Mutating a nanobody against a Methanosphaera conjugal transfer protein

The target is a conjugal transfer protein from an unclassified Methanosphaera, possibly a single domain of it: MNSDIINTLFSNIDKIHTTQMGIGRIKRNLKLDLDDGDVVDYCIKRISEYDEVVLKGKNYYIHVDDMIFTVNKNSFTIITAHLK

The starting nanobody, numbered sequentially rather than by an antibody scheme, is: QVQLQESGGGLVQAGGSLRLSCAASGGKFSKYKLGWFRQAPGKEREFVAASNPIDDSTYYADSVRGRFTISRDNAKNTVYLEMNSLKPEDTAVYYCAAGYLYRSGEFGPEDFDFWGQGTQVTVSS

Computed backbone of the complex, before any changes:
């Protein structure tokens, strides 16, 4: 159920992270002017304001305004984010 | 930037009722955990009530359970605190608070990100 998907994502919110390569990709794709150390916190805050969360295959796709965050459902790694 | 504005405070006799309102602007109100806190002179700010946005669960301090009710109206971006059977010990400045859900399950003052300026509630004996 959609509420189960939401509950699972947010029960694991403190595990959300990304790689050094992911930080660079997210900053470029979202056109962020942030220190590298602030990128994950920014992403988590935006994810918490979701418009829609879809679980498809191995990933959550989290839609927030004009952004989409892709988060692996098992590791909670932010794989990428981009503007629609 | 989320901005919160409380209203509805005032002077009431013991046993009376008040309804506090907190209007929000900015941000995405329906996605925040919402809370009410209070602070009496010389005391630390204490938790009163909270509402979880995912399942609309409500939580209350033991001192107010059964007397106070938190509710939210996402269409009006407003959270309410209905206060019944008021006692002199309920006298305090009441603060509205909102927070990002990534700190879910915690309702201390440090777990909320946005705060109103407070509204005074005074309960006379």
């Amino acid at each position: 159920m959609n509420s189960d998907i939401i509950n699972t994502l947010f029960s694991n919110i403190d595990k959300i992270h990304t790689t050094q390569m992911g930080i660079g990709r997210i900053k470029r794709n979202l056109k962020l002017d942030l220190d590298d150390g602030d990128v994950v916190d920014y992403c988590i805050k935006r994810i918490s304001e979701y418009d829609e969360v879809v679980l498809k295959g191995k990933n959550y796709y989290i839609h927030v305004d004009d952004m989409i965050f892709t988060v692996n459902k098992n590791s909670f790694t932010i794989i990428t984010a981009h503007l629609k | 930037q989320v901005q919160l504005q409380e209203s509805g405070g005032g002077l009431v006799q013991a046993g009376g009722s008040l309804r506090l309102s907190c209007a929000a602007s900015g941000g995405k109100f329906s996605k925040y955990k919402l809370g009410w806190f209070r602070q009496a002179p010389g005391k630390e700010r204490e938790f009163v009530a909270a509402s979880n946005p995912i399942d609309d669960s409500t939580y209350y301090a033991d001192s107010v359970r059964g007397r106070f009710t938190i509710s939210r109206d996402n269409a009006k971006n407003t959270v309410y605190l209905e206060m019944n059977s008021l006692k002199p010990e309920d006298t305090a400045v009441y603060y509205c608070a909102a927070g990002y859900l990534y700190r879910s399950g915690e309702f201390g003052p440090e777990d909320f990100d946005f705060w109103g300026q407070g509204t005074q509630v005074t309960v006379s004996s």

All structures and outcomes here are computed predictions, not measurements.

Step 1 makes R103K+G105R in the binder's CDR3, where neither Arg103 nor Gly105 has a steady target contact. The variant's predicted grip is about the same as before. Arg105 hydrogen-bonds to target Asn7 and rests against Phe10, while Lys103 stays free. The pose shifts: binder Ile54 gains Ser3 and Asn7, and Tyr102 gains Ser48, but Tyr32 loses Glu49 and Tyr100 loses Lys45. Gains and losses may cancel, and the starting design remains the current lead.

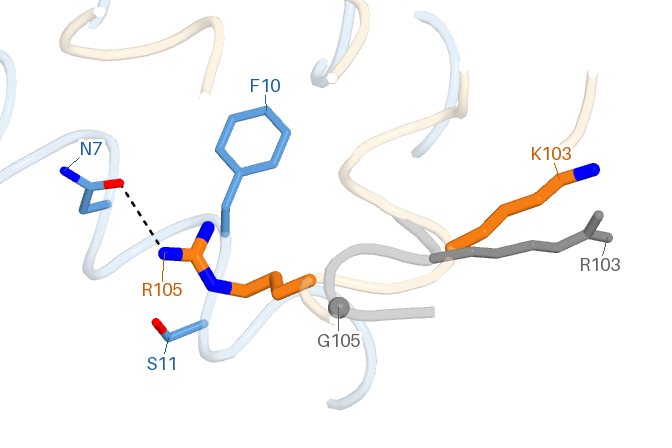
R103K+G105R near target Asn7, Phe10 and Ser11, with old side chains gray, new ones orange and target residues blue. These views use one predicted model apiece and draw its polar contacts as dashes; the text goes by what most predictions agree on, which may be fewer bonds.

Step 2 tries K31G+Y100E. Lys31 in CDR1 lies against target Glu49 and Tyr50 and hydrogen-bonds to the Tyr50 backbone, while Tyr100 in CDR3 covers Lys45 and Glu49. Basically, the pair pushes predicted binding far downward, and no reliable pose emerges. Removing a positive side chain and adding a negative one beside Glu49 could both hurt. The pair is dropped.

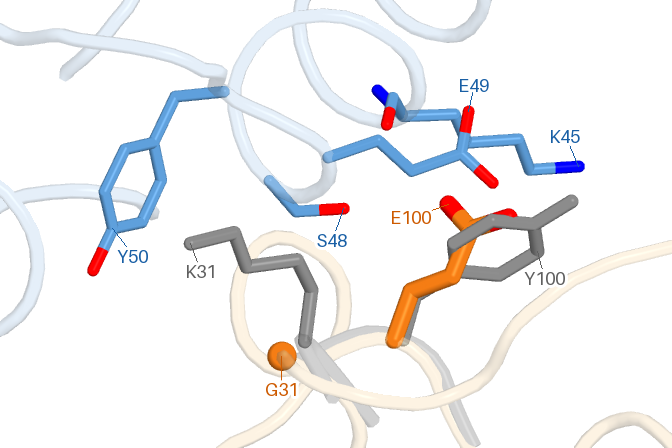
K31G+Y100E laid onto the earlier pose, near target Lys45, Ser48, Glu49 and Tyr50.

Step 3 alters the binder by Y32W+Y100D. Tyr32 in CDR1 touches and hydrogen-bonds to target Glu49, and Tyr100 rests on Lys45 and Glu49. The modelled grip is thereby greatly loosened, and the binder cannot be placed with confidence. Tryptophan lacks the tyrosine hydroxyl and aspartate may repel Glu49, so either could be responsible. Neither is kept.

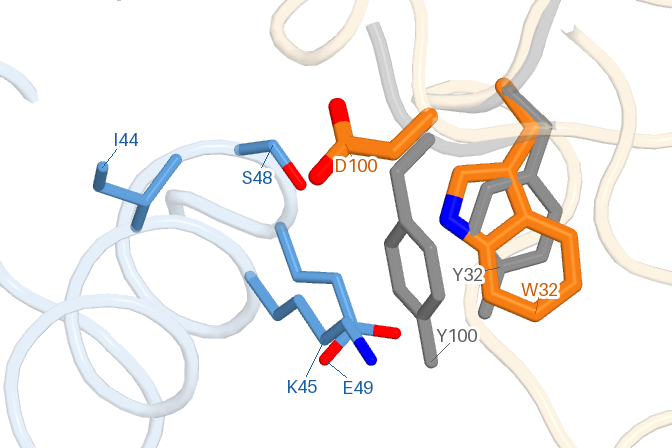
Y32W+Y100D laid onto the earlier pose, near target Ile44, Lys45, Ser48 and Glu49.

Step 4 makes K31R+Y32K, replacing the lysine that meets target Glu49 and Tyr50 and the tyrosine that hydrogen-bonds to Glu49. The variant's predicted grip is no tighter or looser to speak of. Arg31 keeps the lysine's contacts, and Lys32 forms a salt bridge with Glu49, which may stand in for the lost hydrogen bond. Binder Ile54 gains Ser3 and Asn7, while Tyr100 slips off Glu49. The current lead is unchanged.

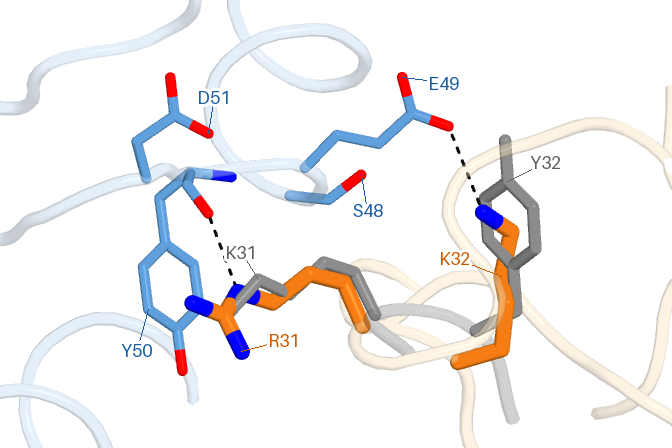
K31R+Y32K near target Ser48, Glu49, Tyr50 and Asp51.

Step 5 tries F29I+D55G. Neither Phe29 in CDR1 nor Asp55 in CDR2 touches the target steadily. Basically, the pair sends computed binding sharply down, leaving no trustworthy pose. Target contacts do not explain this, though either residue might help hold its loop in shape. Both mutations are discarded.

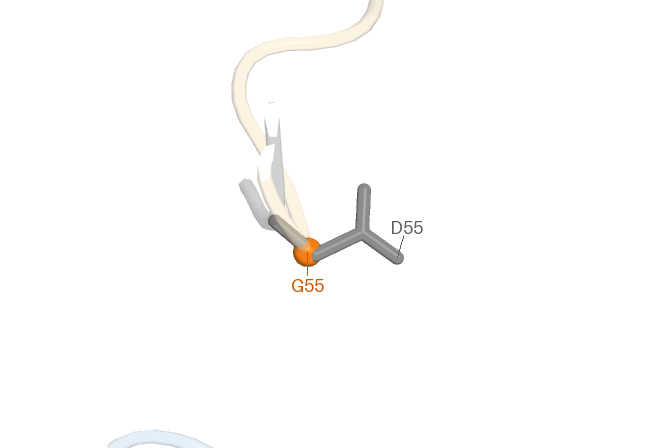
D55G laid onto the earlier pose, with no target residue close enough to draw.

Step 6 alters CDR1 by G27K+K31R. Gly27 has no steady contact, and Lys31 meets target Glu49 and Tyr50. The predicted grip is thereby tightened, and this variant becomes the current lead. Lys27 makes no steady contact either, and Arg31 repeats the lysine's packing and its hydrogen bond to the Tyr50 backbone, so the contacts leave the gain unexplained. Extra positive charge may suit the acidic patch of target Glu49, Asp51 and Asp65, but neither mutation can be credited alone.

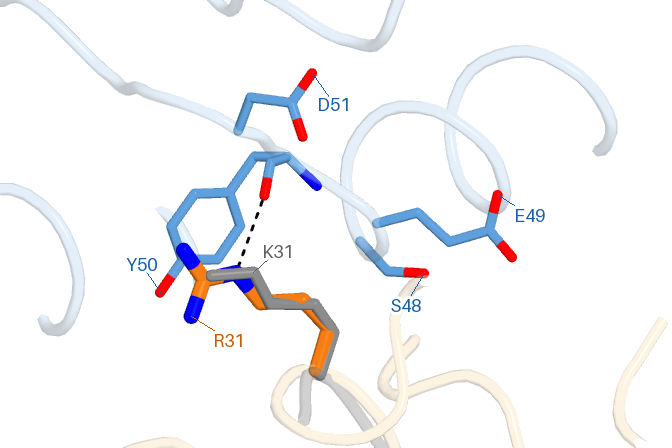
K31R near target Ser48, Glu49, Tyr50 and Asp51.

Step 7 makes R103N in CDR3. In the current lead, Arg103 reaches Asp14 on a target helix. The variant's predicted grip is looser than before. Asn103 has no steady contact, and binder Tyr32 loses its packing against Glu49. A short, neutral side chain probably serves less well than a long, positive one near this acidic residue. Arg103 stays.

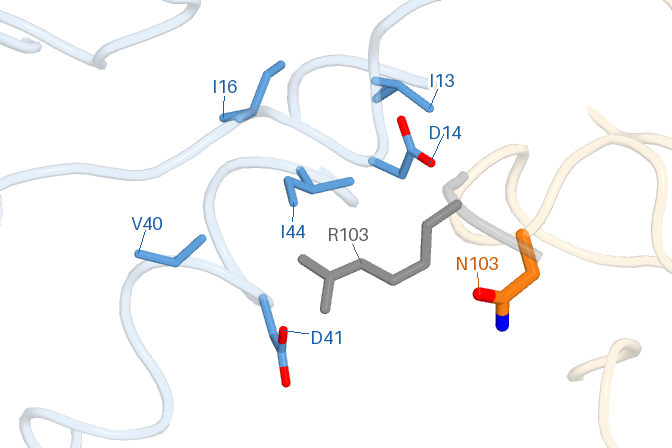
R103N near target Ile13, Asp14, Ile16, Val40, Asp41 and Ile44.

Step 8 tries Y102V in CDR3, where Tyr102 sits against Ile44 and Lys45 on a target helix. Basically, Y102V pushes predicted binding upward, and it joins the current lead. Val102 touches the same residues with a much smaller side chain. A compact hydrophobic group seems to fit against Ile44 and the aliphatic stem of Lys45 more easily than a ring does.

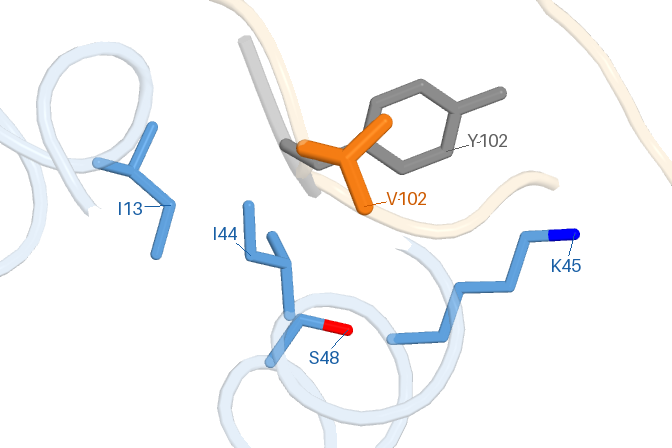
Y102V near target Ile13, Ile44, Lys45 and Ser48.

Step 9 alters CDR3 by L101M+R103K. Leu101 leans on target Phe10, and Arg103 now only grazes Ile13. The modelled grip is thereby tightened, and both mutations enter the current lead. Met101 still leans on Phe10 and Lys103 still grazes Ile13, so the contacts show no clear cause. Flexible methionine may settle better against the aromatic ring while lysine preserves the charge, but their contributions cannot be separated.

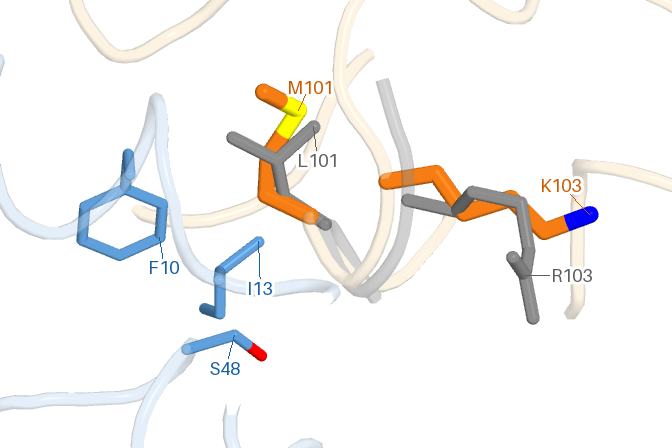
L101M+R103K near target Phe10, Ile13 and Ser48.

Step 10 makes Y32F+G105P. Binder Tyr32 touches and hydrogen-bonds to target Glu49, while Gly105 has no steady contact. The variant's predicted grip is far looser than before, with no dependable pose. Phenylalanine lacks the hydroxyl for that bond, and proline could force CDR3 into another shape. The current lead stands.

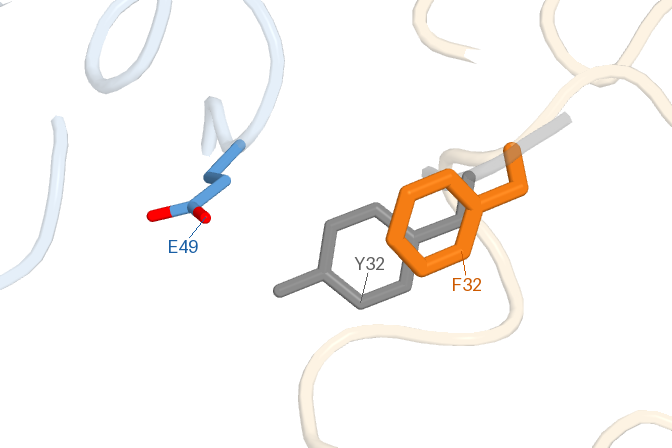
Y32F beside target Glu49.

Step 11 tries V102F, replacing the valine that rests against target Ile44 and Lys45. Basically, V102F pushes computed binding a long way down. Phe102 keeps those contacts and also reaches Ile13, so touching more of the target is no guarantee of improvement. As with tyrosine, the ring is probably too bulky to sit comfortably here. Val102 is retained.

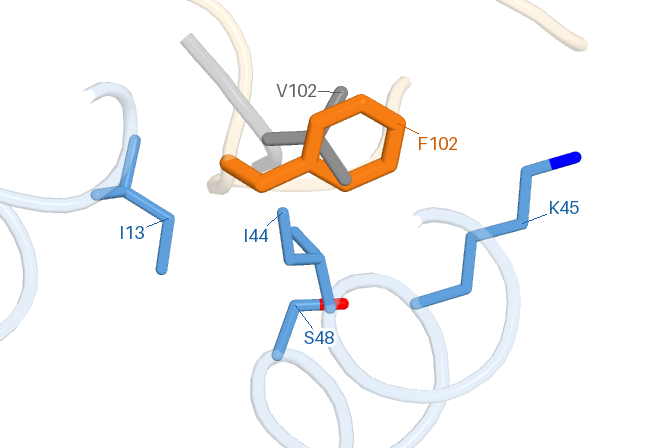
V102F near target Ile13, Ile44, Lys45 and Ser48.

Step 12 alters CDR1 by K28P+Y32T. Lys28 forms salt bridges with target Asp51 and Asp65, lies against Glu49 and hydrogen-bonds to its backbone. Tyr32 also hydrogen-bonds to Glu49. The predicted grip is thereby much loosened, and the binder's position becomes uncertain. Proline cannot form salt bridges and threonine is probably too short to reach Glu49, so much of the loop's polar anchoring may be gone. The pair is dropped.

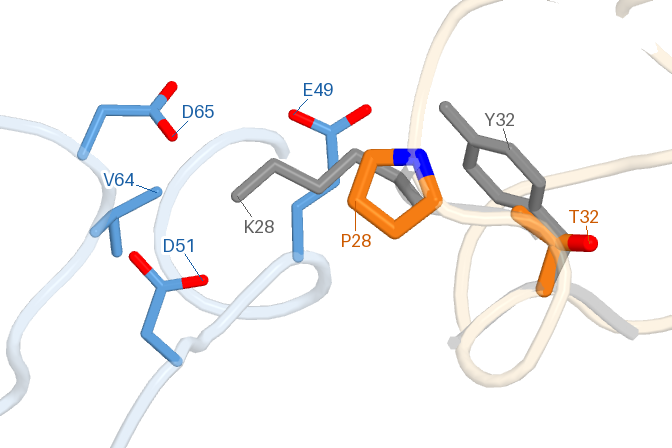
K28P+Y32T laid onto the earlier pose, near target Glu49, Asp51, Val64 and Asp65.

Step 13 makes Y32F+V102Y, changing the tyrosine bonded to target Glu49 and the valine against Ile44 and Lys45. The variant's modelled grip is much looser than before. Phe32 loses the hydrogen bond and only brushes Glu49, while Tyr102 keeps the valine's contacts. Tyrosine has already fared worse than valine at 102, and the missing hydroxyl at 32 plausibly adds to the cost. Neither mutation is kept.

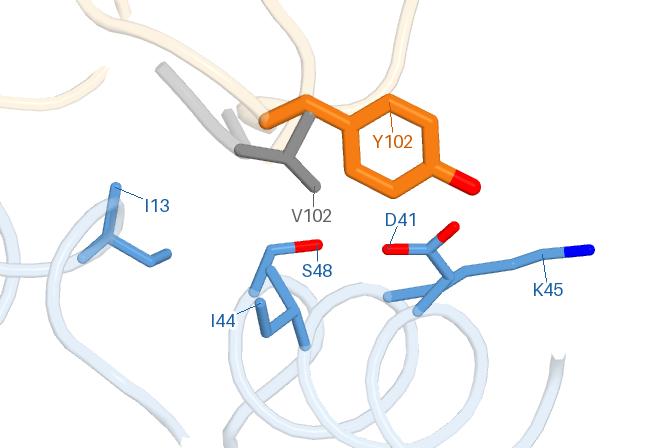
V102Y near target Ile13, Asp41, Ile44, Lys45 and Ser48.

Step 14 tries Y32N+Y100F. Both binder tyrosines touch target Glu49, with Tyr32 hydrogen-bonding to it and Tyr100 also covering Lys45. Basically, the pair drives predicted binding steeply downward, and no convincing pose is found. Asparagine is polar but may lack the reach needed at 32, though the loss of the Tyr100 hydroxyl could also matter. Both tyrosines stay.

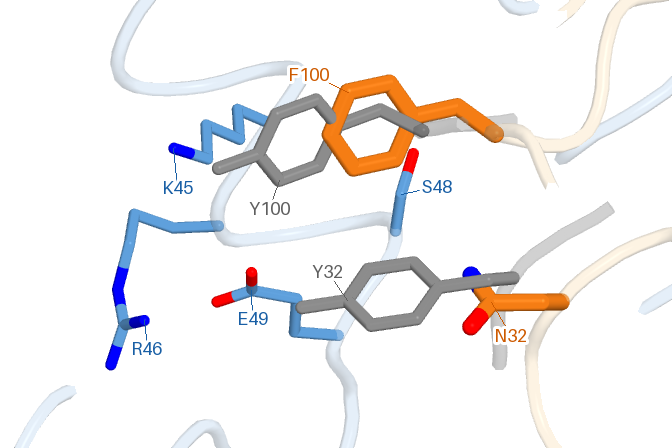
Y32N+Y100F near target Lys45, Arg46, Ser48 and Glu49.

Step 15 alters CDR1 by K28G+R31S. Lys28 meets target Glu49 and pairs with Asp51 and Asp65, while Arg31 lies along Glu49 and Tyr50. The computed grip is thereby greatly weakened, with no reliable placement. Stripping long, positive side chains from the loop that faces the acidic patch likely costs both attraction and packing. The current lead is unchanged.

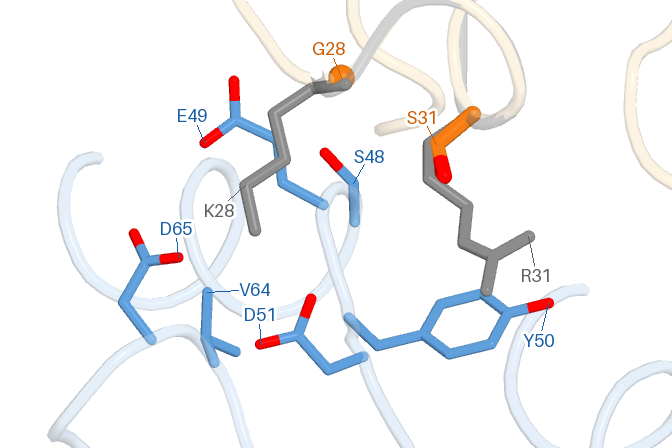
K28G+R31S laid onto the earlier pose, near target Ser48, Glu49, Tyr50, Asp51, Val64 and Asp65.

Step 16 makes K28R+Y100N. Binder Lys28 meets target Glu49, Asp51 and Asp65, and Tyr100 covers Lys45 and Glu49. The variant's predicted grip is far looser than before, and its pose is unresolved. Arginine preserves the charge, so suspicion falls on the lost ring at 100, but the bulkier tip at 28 may also fit poorly. The pair is discarded.

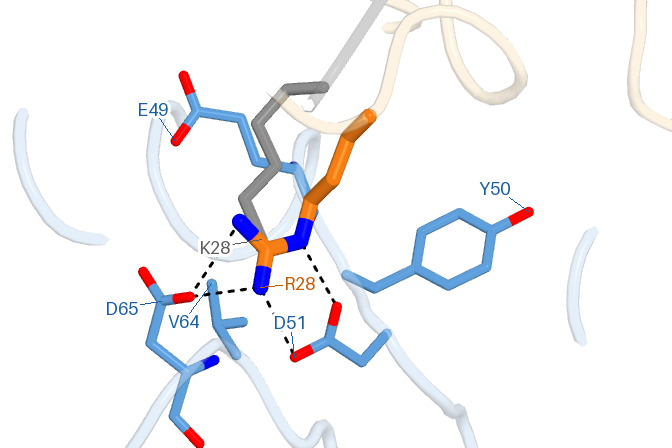
K28R near target Glu49, Tyr50, Asp51, Val64 and Asp65.

Step 17 tries M101N+V102W in CDR3. Met101 leans on target Phe10, and Val102 on Ile44 and Lys45. Basically, the pair pushes modelled binding far downward. Asn101 leaves Phe10 and just skims Ser48, while Trp102 touches Ile13 and Ile44 but loses Lys45. A polar residue beside Phe10 and an even larger ring at 102 are both plausible causes. Neither is carried forward.

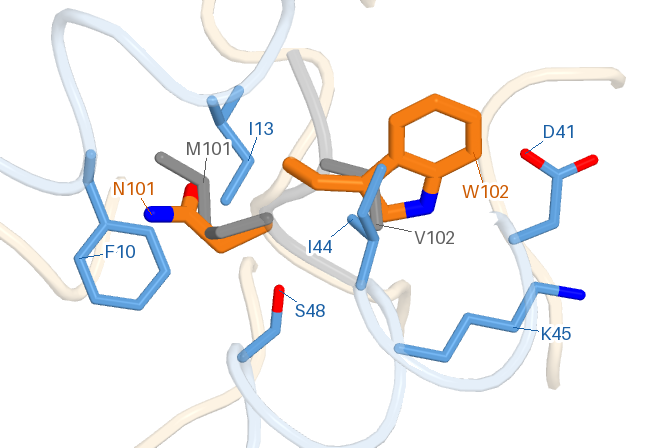
M101N+V102W near target Phe10, Ile13, Asp41, Ile44, Lys45 and Ser48.

Step 18 alters CDR1 by R31S alone. Arg31 lies along target Glu49 and Tyr50 and hydrogen-bonds to the Tyr50 backbone. The predicted grip is thereby greatly loosened, and no credible pose remains. Serine probably lacks the length and charge that lysine and arginine supply. This mutation by itself could account for step 15, so that step says little about Lys28. Arg31 stays.

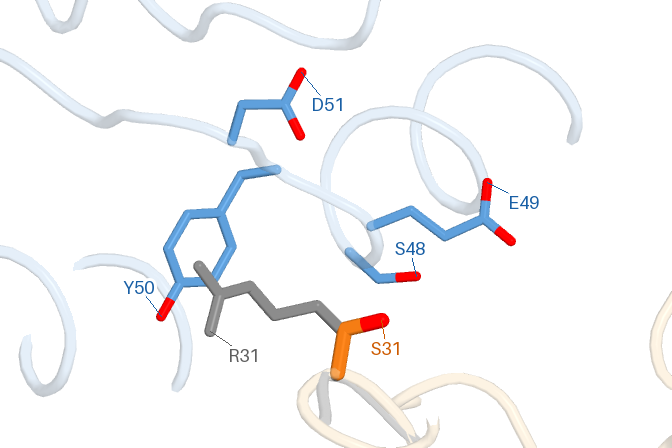
R31S laid onto the earlier pose, near target Ser48, Glu49, Tyr50 and Asp51.

The best design overall is the lead from step 9, carrying G27K+K31R+L101M+Y102V+R103K. It has a confidently modelled interface and is predicted to bind far better than the start. Its sequence is: QVQLQESGGGLVQAGGSLRLSCAASGKKFSRYKLGWFRQAPGKEREFVAASNPIDDSTYYADSVRGRFTISRDNAKNTVYLEMNSLKPEDTAVYYCAAGYMVKSGEFGPEDFDFWGQGTQVTVSS

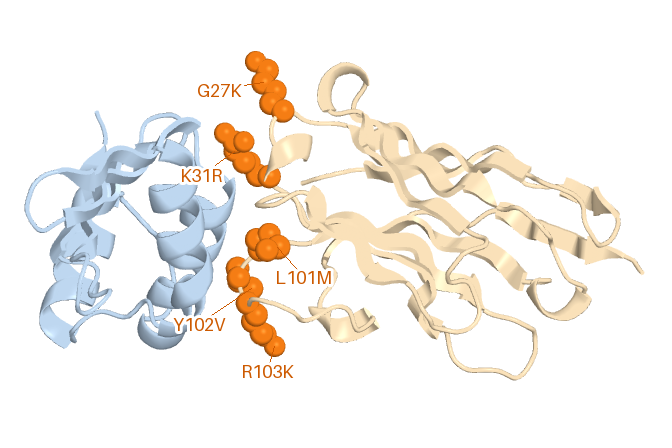
The whole final complex, with the target pale blue, the binder pale orange and side chains that differ from the start as orange spheres.

The predictions favor a binder that brings positive and hydrogen-bonding side chains to the target's acidic patch and modest hydrophobic ones to its helices. In CDR1, Lys28 pairs with target Asp51 and Asp65, position 31 calls for a long, positive residue along Glu49 and Tyr50, and position 32 appears to need a side chain that can reach and bond to Glu49, as tyrosine does and lysine did alongside K31R. In CDR3, Tyr100 covers target Lys45 and Glu49, methionine or leucine at 101 meets Phe10, and compact valine at 102 suits Ile44 and Lys45. A long, positive residue is favored over asparagine at 103. Ile54 in CDR2, never mutated, adds packing against target Ile6, Asn7 and Phe10.

The clearest things to avoid, according to the predictions, are a short, neutral residue at binder position 31 and an aromatic ring at 102. Replacing Lys28 or Tyr100, removing the bonding ability of position 32, making 101 polar, or altering Phe29 and Asp55 also looks risky, although those mutations were only tried in pairs.